The target is a transcription regulator from Halobacteria.

Target sequence: MKRNTPDSEWSTAEKEILDATYSALLKHGYADLSITRIGEELDKSNSSIYHHYDTKTDLLNTLLEFTIDQFMLQIKTQPTNDPAEELNTLLTDLLPPDASERPQLQVVLVCFRSQAVSDEEVRAQFTQIDQRLAATIQEIIRRGISQGVFREVDASQVTEHLLAMITGVAHNSLTTDRDDAASLARASVASYIESELKQSG

Starting binder: SDEDLSEEDKQAIRRRKGRRLARLALYLYGKQRRKGEVTDEFREELREIEEEFLAVGYSPEELIDLMRDYLQ

Folding the sequences together gives this model.
Amino acid sequence: MKRNTPDSEWSTAEKEILDATYSALLKHGYADLSITRIGEELDKSNSSIYHHYDTKTDLLNTLLEFTIDQFMLQIKTQPTNDPAEELNTLLTDLLPPDASERPQLQVVLVCFRSQAVSDEEVRAQFTQIDQRLAATIQEIIRRGISQGVFREVDASQVTEHLLAMITGVAHNSLTTDRDDAASLARASVASYIESELKQSG
Amino acid sequence: SDEDLSEEDKQAIRRRKGRRLARLALYLYGKQRRKGEVTDEFREELREIEEEFLAVGYSPEELIDLMRDYLQ
Repeated sequence: MKRNTPDSEWSTAEKEILDATYSALLKHGYADLSITRIGEELDKSNSSIYHHYDTKTDLLNTLLEFTIDQFMLQIKTQPTNDPAEELNTLLTDLLPPDASERPQLQVVLVCFRSQAVSDEEVRAQFTQIDQRLAATIQEIIRRGISQGVFREVDASQVTEHLLAMITGVAHNSLTTDRDDAASLARASVASYIESELKQSG
Repeated sequence: SDEDLSEEDKQAIRRRKGRRLARLALYLYGKQRRKGEVTDEFREELREIEEEFLAVGYSPEELIDLMRDYLQ
């Protein structure tokens, strides 16, 4: 049996409550989510949840934090001798799958992103993940430039372009019935790397 | 209440609070750098974060370490 959580960072009780929170979120939606409905998924009282979390907001911010941790683990890359392939793999892993299946982690991220408009804690978390992703992408691009694999481009501008595309595709794939958005985005990523980034032989 | 919490649960709660405080401190420093001024509000908000961080059982060095981890 395999676990998808980081070693020792998350207690068994936390993971149990967060799983129930995710299930309640899918069942009821963000607007109708309540501690009572989360407790129903656990078959536990509201007070037992409040022993671990001060408020519903504390719990929801913790679900986002857990989701970000798990998402970043799924897309973690190792430097290779092929920055173009490394970049393609990373960007492809950031995109949702083509099937109508709704991947748990990306559903949570999409659900929470609009809350960053008015919630400073949520905004801080998305600021962190976007900065980490940008730094990861920029490092690959700069390394590819240094190795002569990529032509001399503005790594910061290219990174912002790619992040905007990924965010838009994830949003559209999970909030509309467009079946081919992710596959078209993957082809666009491959084409962009070949035509706009890679050094002409 | 503490009566239903294991030591594992207490440590997990402490770790979660530490991570949140470090992230907020980083966010505040980012806002201050963008504005280019150090206000009394910024100083007080940071002091409150540092005070709470110590209260949950961490050292000032650990706050810096956690902040550095988020920059990675």

All structures and binding effects here are computed, not measured, and may be mistaken.

## Round 1: E8S, R20S, L71A

On the binder's first helix, R20 forms salt bridges with target D58 and E121 and hydrogen-bonds to T62. Binder E8 grazes target S11, and loop residue L71 has no lasting contact. The variant is predicted to bind worse than the start. It has no reliable pose; losing a long, charged side chain among acidic residues is a plausible cause.

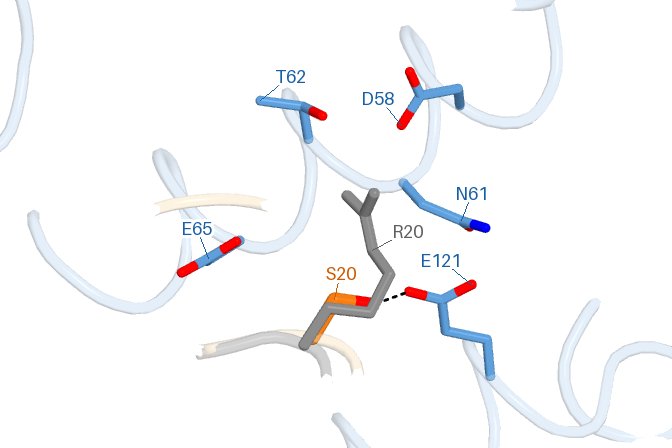
R20S near target D58, T62 and E121, with the old side chain gray, the new one orange and target residues blue. Each close-up shows one of several predicted models, with close polar atoms joined by dashes; the text goes by what most predictions agree on, which may be fewer bonds.

## Round 2: L28R, E62Y, Y70F

Binder Y70, on helix 3, rests against target Q128, while binder L28 and E62 make no stable contact. Predicted affinity is higher, making this the running best. R28 pairs with target E120, replacing binder K31, and F70 lies against target A124, T127 and Q128. Y62 only skims the surface. Broader packing by the nonpolar ring or the new charge pair could explain the gain.

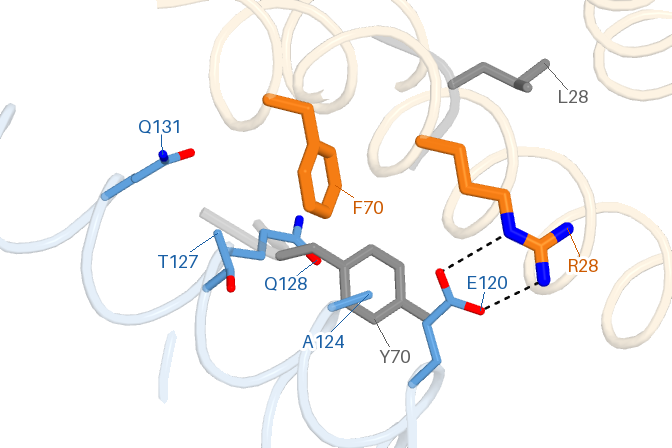
Y70F and L28R near target E120, A124, T127 and Q128, with the old binder laid onto the new pose.

## Round 3: D2S, L5T, D69Q

In the binder's opening loop, D2 is free and L5 packs against target H51 and H52. On helix 3, binder D69 hydrogen-bonds to target Q128 and pairs with R132. The edits are predicted to weaken binding. The pose shifts, T5 loses the histidines, and Q69 keeps only Q128. Lost hydrophobic packing, the lost salt bridge or both may be responsible.

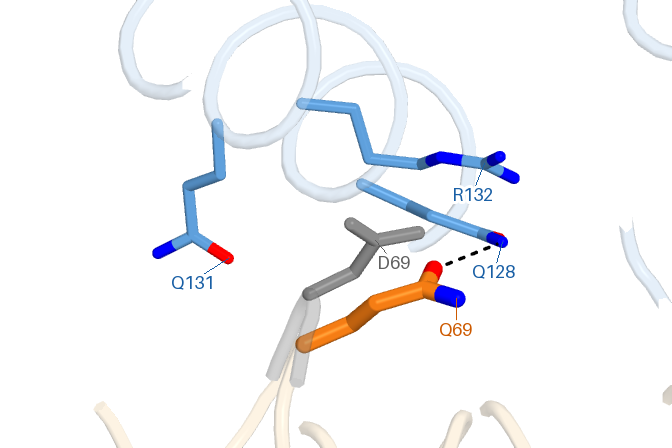
D69Q beside target Q128, Q131 and R132.

## Round 4: E8S, K17H, R20Y, Y58N

Binder K17 pairs with target D54, and R20 with target D58, E65 and E121. Binder E8 and Y58 touch target S11 and E9, respectively. This design is expected to be a weaker binder than the running best. Y20 merely leans on E121, and the other edited residues lose contact. Removing so much charge pairing at once probably contributes.

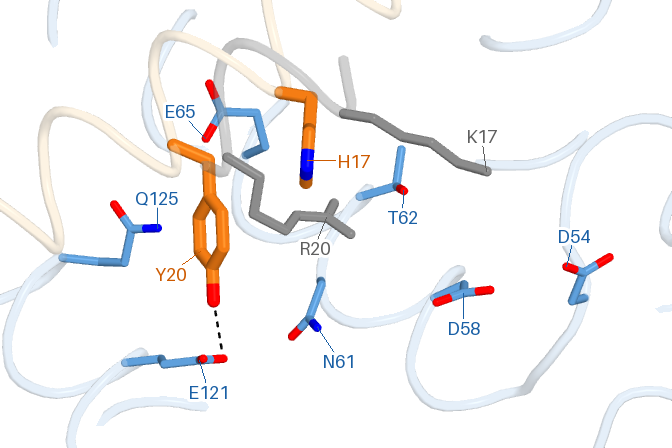
R20Y and K17H near target D54, D58, E65 and E121.

## Round 5: D2L, D9H, R20H, D69R

Binder D2 has no regular partner, D9 touches target H52, R20 sits among the target's acids, and binder D69 pairs with target R132. Predicted affinity is far lower. The model finds no dependable placement. An arginine at 69 might repel R132, though the edits cannot be separated.

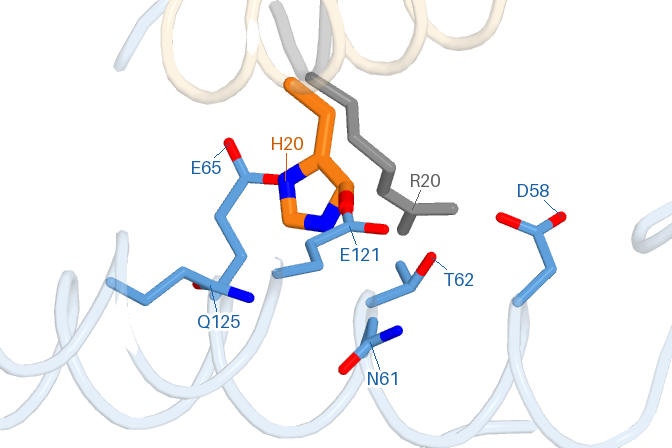
R20H among target D58, T62, E65 and E121.

## Round 6: R28L, E52Q, Y58N, F70Y

Binder R28, paired with target E120, and F70, against target A124, T127 and Q128, return to their starting residues. Binder Y58 touches target E9, while E52 on binder helix 2 is unengaged. The result is inferior by the score. L28 only brushes E120, Y70 retains just Q128, and N58 loses contact. This reversal suggests that position 28, position 70 or both drove the gain in round 2.

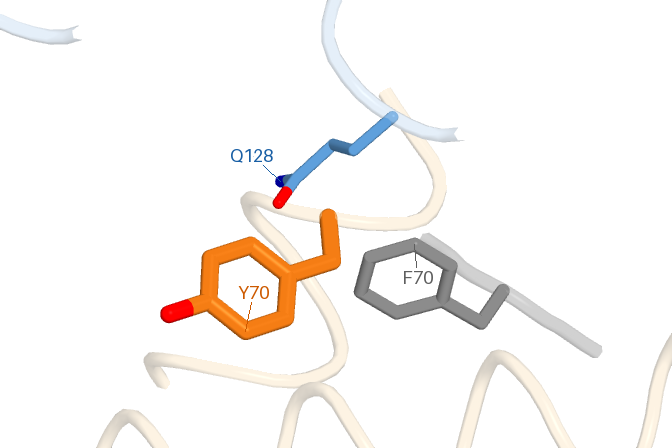
F70Y beside target Q128, with the old binder laid onto the new pose.

## Round 7: D9S

Binder D9, early in helix 1, lies against target H52. With serine there, predicted affinity is about the same, and the running best keeps D9. S9 grazes target S11 and A13. Binder R16 loses target H52, Y53 and D58 but hydrogen-bonds to the backbone of target E9, so the rearranged contacts may roughly balance.

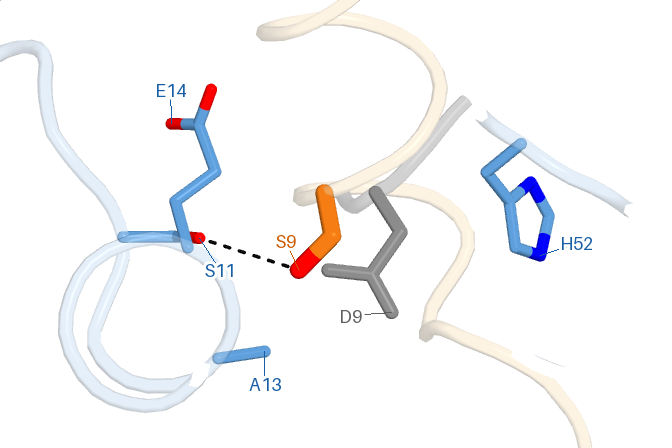
D9S near target S11, A13 and H52.

## Round 8: D2V, R19Q, L24M

On helix 1, binder R19 forms salt bridges with the target's E9 and D69, and L24 touches target E120. Binder D2 is free. The variant is predicted to bind far worse. No trustworthy pose emerges. Neutralizing R19 against this acidic surface is a likely cause, although methionine at 24 could also fit poorly.

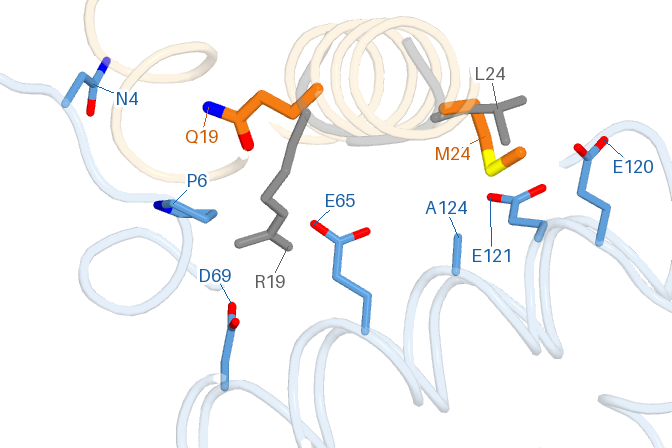
R19Q and L24M near target E65, D69, E120 and E121.

## Round 9: R15K

Binder R15, on helix 1, hydrogen-bonds to the backbone of target S8. The edit is predicted to strengthen binding and joins the running best. K15 only brushes target D7, but the pose moves: binder L5 trades target H51 for I49, and binder R16 switches its backbone partner from target H52 to E9. Lysine keeps the charge in a smaller group and may let the helix settle differently; its own contacts do not explain the gain.

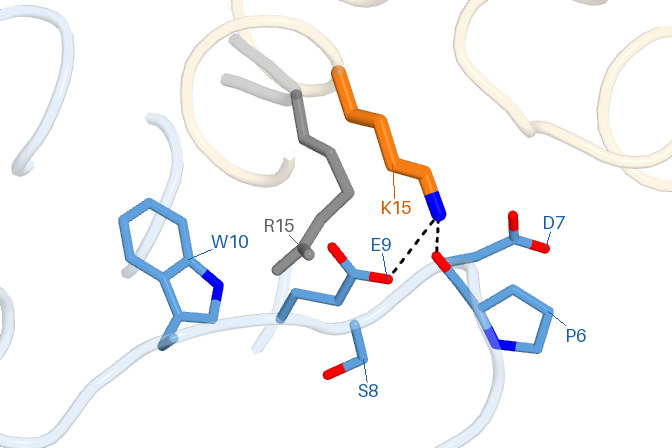
R15K beside target D7, S8 and E9.

## Round 10: R20H

Binder R20 now pairs with target D58 and E121 and also touches N61 and E65. Histidine alone is predicted to weaken binding. H20 hydrogen-bonds to E65 and E121, but the salt bridges disappear. In this setting, a shorter, mostly neutral side chain apparently cannot make up for them.

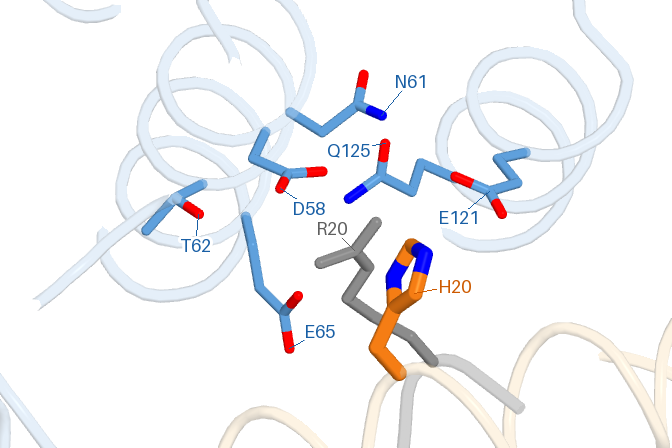
R20H near target D58, N61, E65 and E121.

## Round 11: I13N, Y27M, D69E

Binder I13 touches target H52, and Y27 lies along target E120, R123 and A124, hydrogen-bonding to R123. Binder D69 engages target Q128 and R132. The design is expected to be a far weaker binder. It cannot be placed reliably. Since E69 keeps its charge, losing the tyrosine's ring and hydroxyl or the isoleucine's packing seems the likelier explanation.

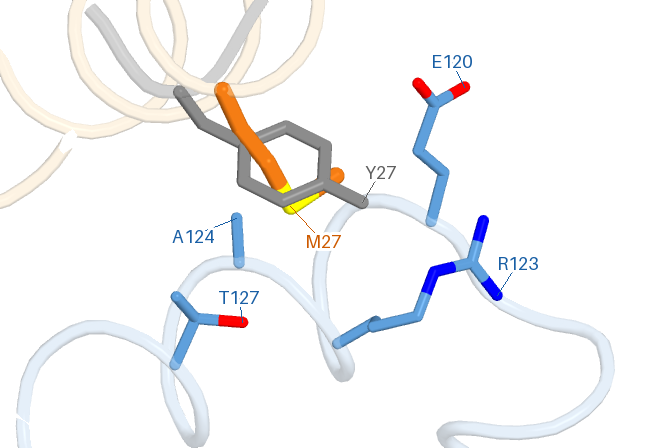
Y27M beside target E120, R123, A124 and T127.

## Round 12: D2E, D4A, R16F, R23F

Binder R16 pairs with target E14 and touches E9 and W10. Binder R23 pairs with target E65, lies over A124 and Q125, and hydrogen-bonds to Q128. Binder D2 and D4 skim target S48. Predicted affinity is much lower. No convincing pose remains, probably because phenylalanine offers neither the charge nor the hydrogen bonds of arginine.

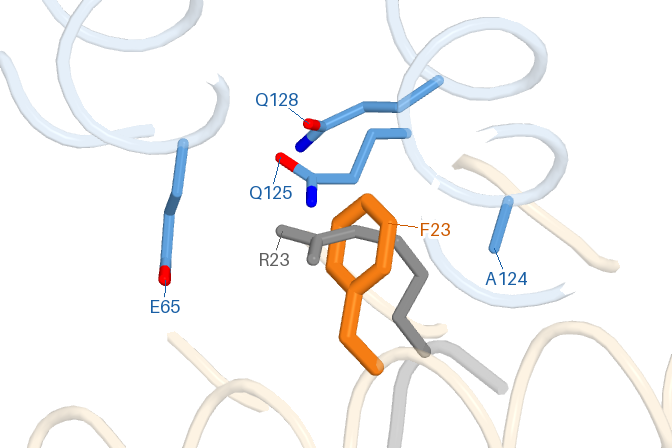
R23F near target E65, A124, Q125 and Q128.

## Round 13: R20Y, R23Q, F70Y

Binder R20 bridges target D58 and E121, R23 spans target E65 and Q128, and F70 covers target A124, T127 and Q128. The variant is far inferior by the score. Y20 hydrogen-bonds to target N61 and E121, and Y70 keeps the packing while adding a hydrogen bond to the A124 backbone. Q23 hardly reaches the target. The new hydrogen bonds seem not to repay the lost arginine contacts.

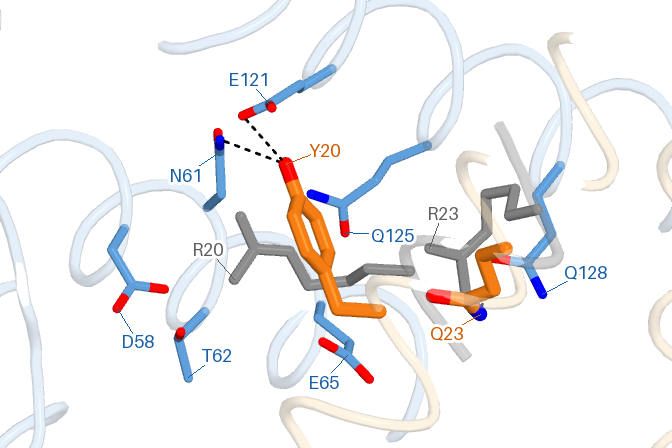
R20Y and R23Q among target D58, N61, E65, E121 and Q128.

## Round 14: R20H, L21R, K35R, Y58N

Binder R20 holds target D58 and E121, and the binder's loop residue Y58 touches target D7. L21 and K35, on binder helix 1, have no stable partners. This design is predicted to bind better and becomes the running best. H20 rests on target T62 and hydrogen-bonds to E65, while binder R21, R35 and N58 make no lasting contact. The pose shifts, returning binder L5, E8 and D9 to target H51, S11 and H52, respectively.

Because R20H alone is unfavorable in round 10, the accompanying edits evidently matter. R21 may restore positive charge near the acidic surface, but the contacts leave this unsettled.

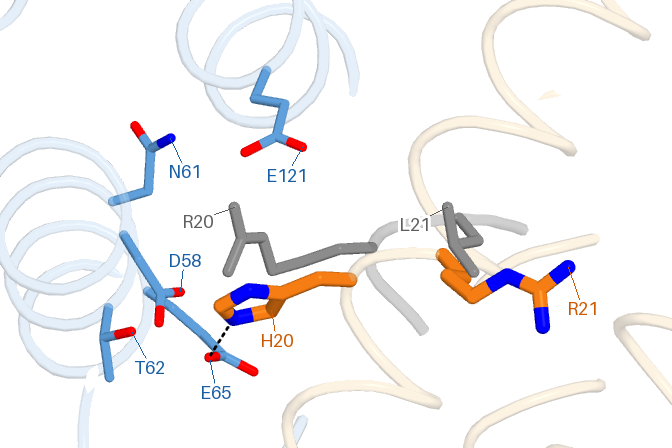
R20H and L21R near target D58, T62, E65 and E121.

## Round 15: R23Q, R28Y, L66Q, R68N

Binder R23 links target E65 with A124, Q125 and Q128, and binder R28 pairs with target E120. On binder helix 3, L66 grazes Q128 and R68 is free. The edits are predicted to weaken binding greatly. Q23 and Q66 hydrogen-bond to Q128 and Y28 leans on E120, but the salt bridges at 23 and 28 are gone. Stripping positive charge is again the likely cost.

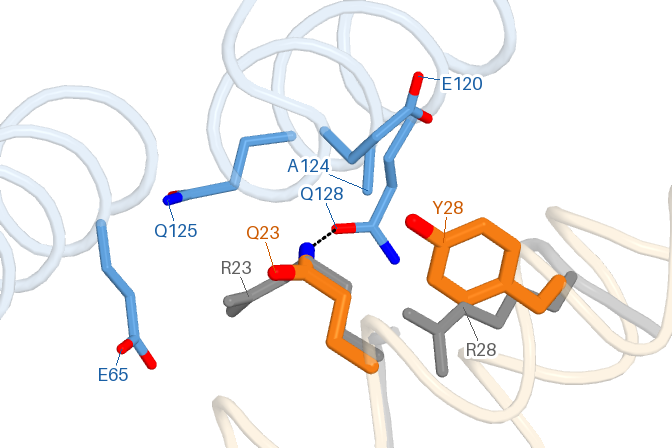
R23Q and R28Y near target E65, E120 and Q128.

## Round 16: R23L, Y27V, F70L

Binder R23, Y27 and F70 all meet target A124 and its neighbors, and R23 also pairs with target E65. The variant is expected to be a much weaker binder. It lacks a credible pose. Smaller aliphatic side chains probably cover this target helix poorly, and they cannot supply the polar bonds.

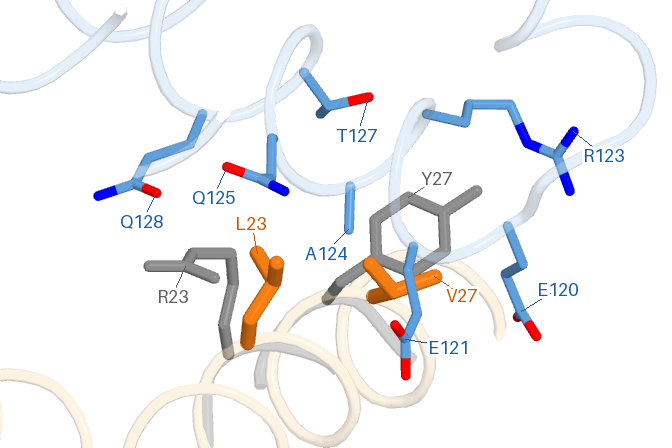
Y27V and R23L near target E120, R123, A124 and Q128, with the variant laid onto the earlier design's pose.

## The resulting design

The best design comes from round 14 and is predicted to bind far better than the start, with a confidently modelled interface. It carries R15K, R20H, L21R, L28R, K35R, Y58N, E62Y and Y70F.

Final binder: SDEDLSEEDKQAIRKRKGRHRARLALYRYGKQRRRGEVTDEFREELREIEEEFLAVGNSPEYLIDLMRDFLQ

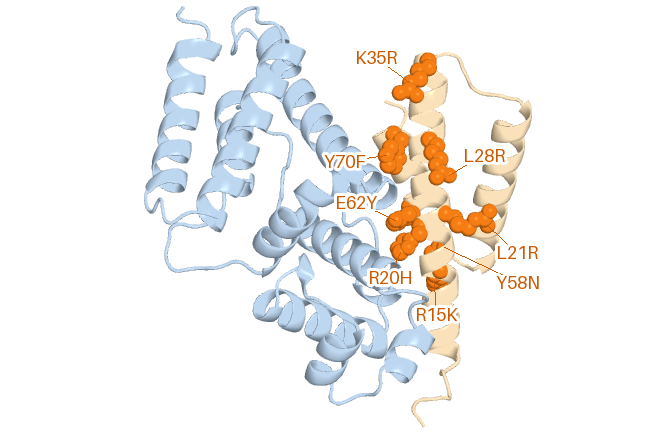
The whole final complex, with the target pale blue, the binder pale orange and side chains that differ from the start as orange spheres.

## What the predictions favor

The predictions favor a positively charged binder helix facing the target's acidic residues: K15 at target E9, R16 at target E14 and D58, K17 at target D54, R19 and R23 at target E65, and R28 at target E120. Every variant replacing R23 is predicted to bind far worse, though each carries other edits. Binder position 20 suits arginine, or histidine alongside the other round 14 edits.

They also favor aromatic binder residues, Y27 and F70, around target A124 and T127, with aspartate at binder position 69 facing target R132. At the other end, hydrophobic binder L5 and I13 cover target H52.

Judging mostly from combined edits, the changes to avoid are neutralizing binder positions 16, 19, 23 or 28, replacing those aromatic rings with aliphatic chains, removing the negative charge at binder position 69, and making L5 or I13 polar.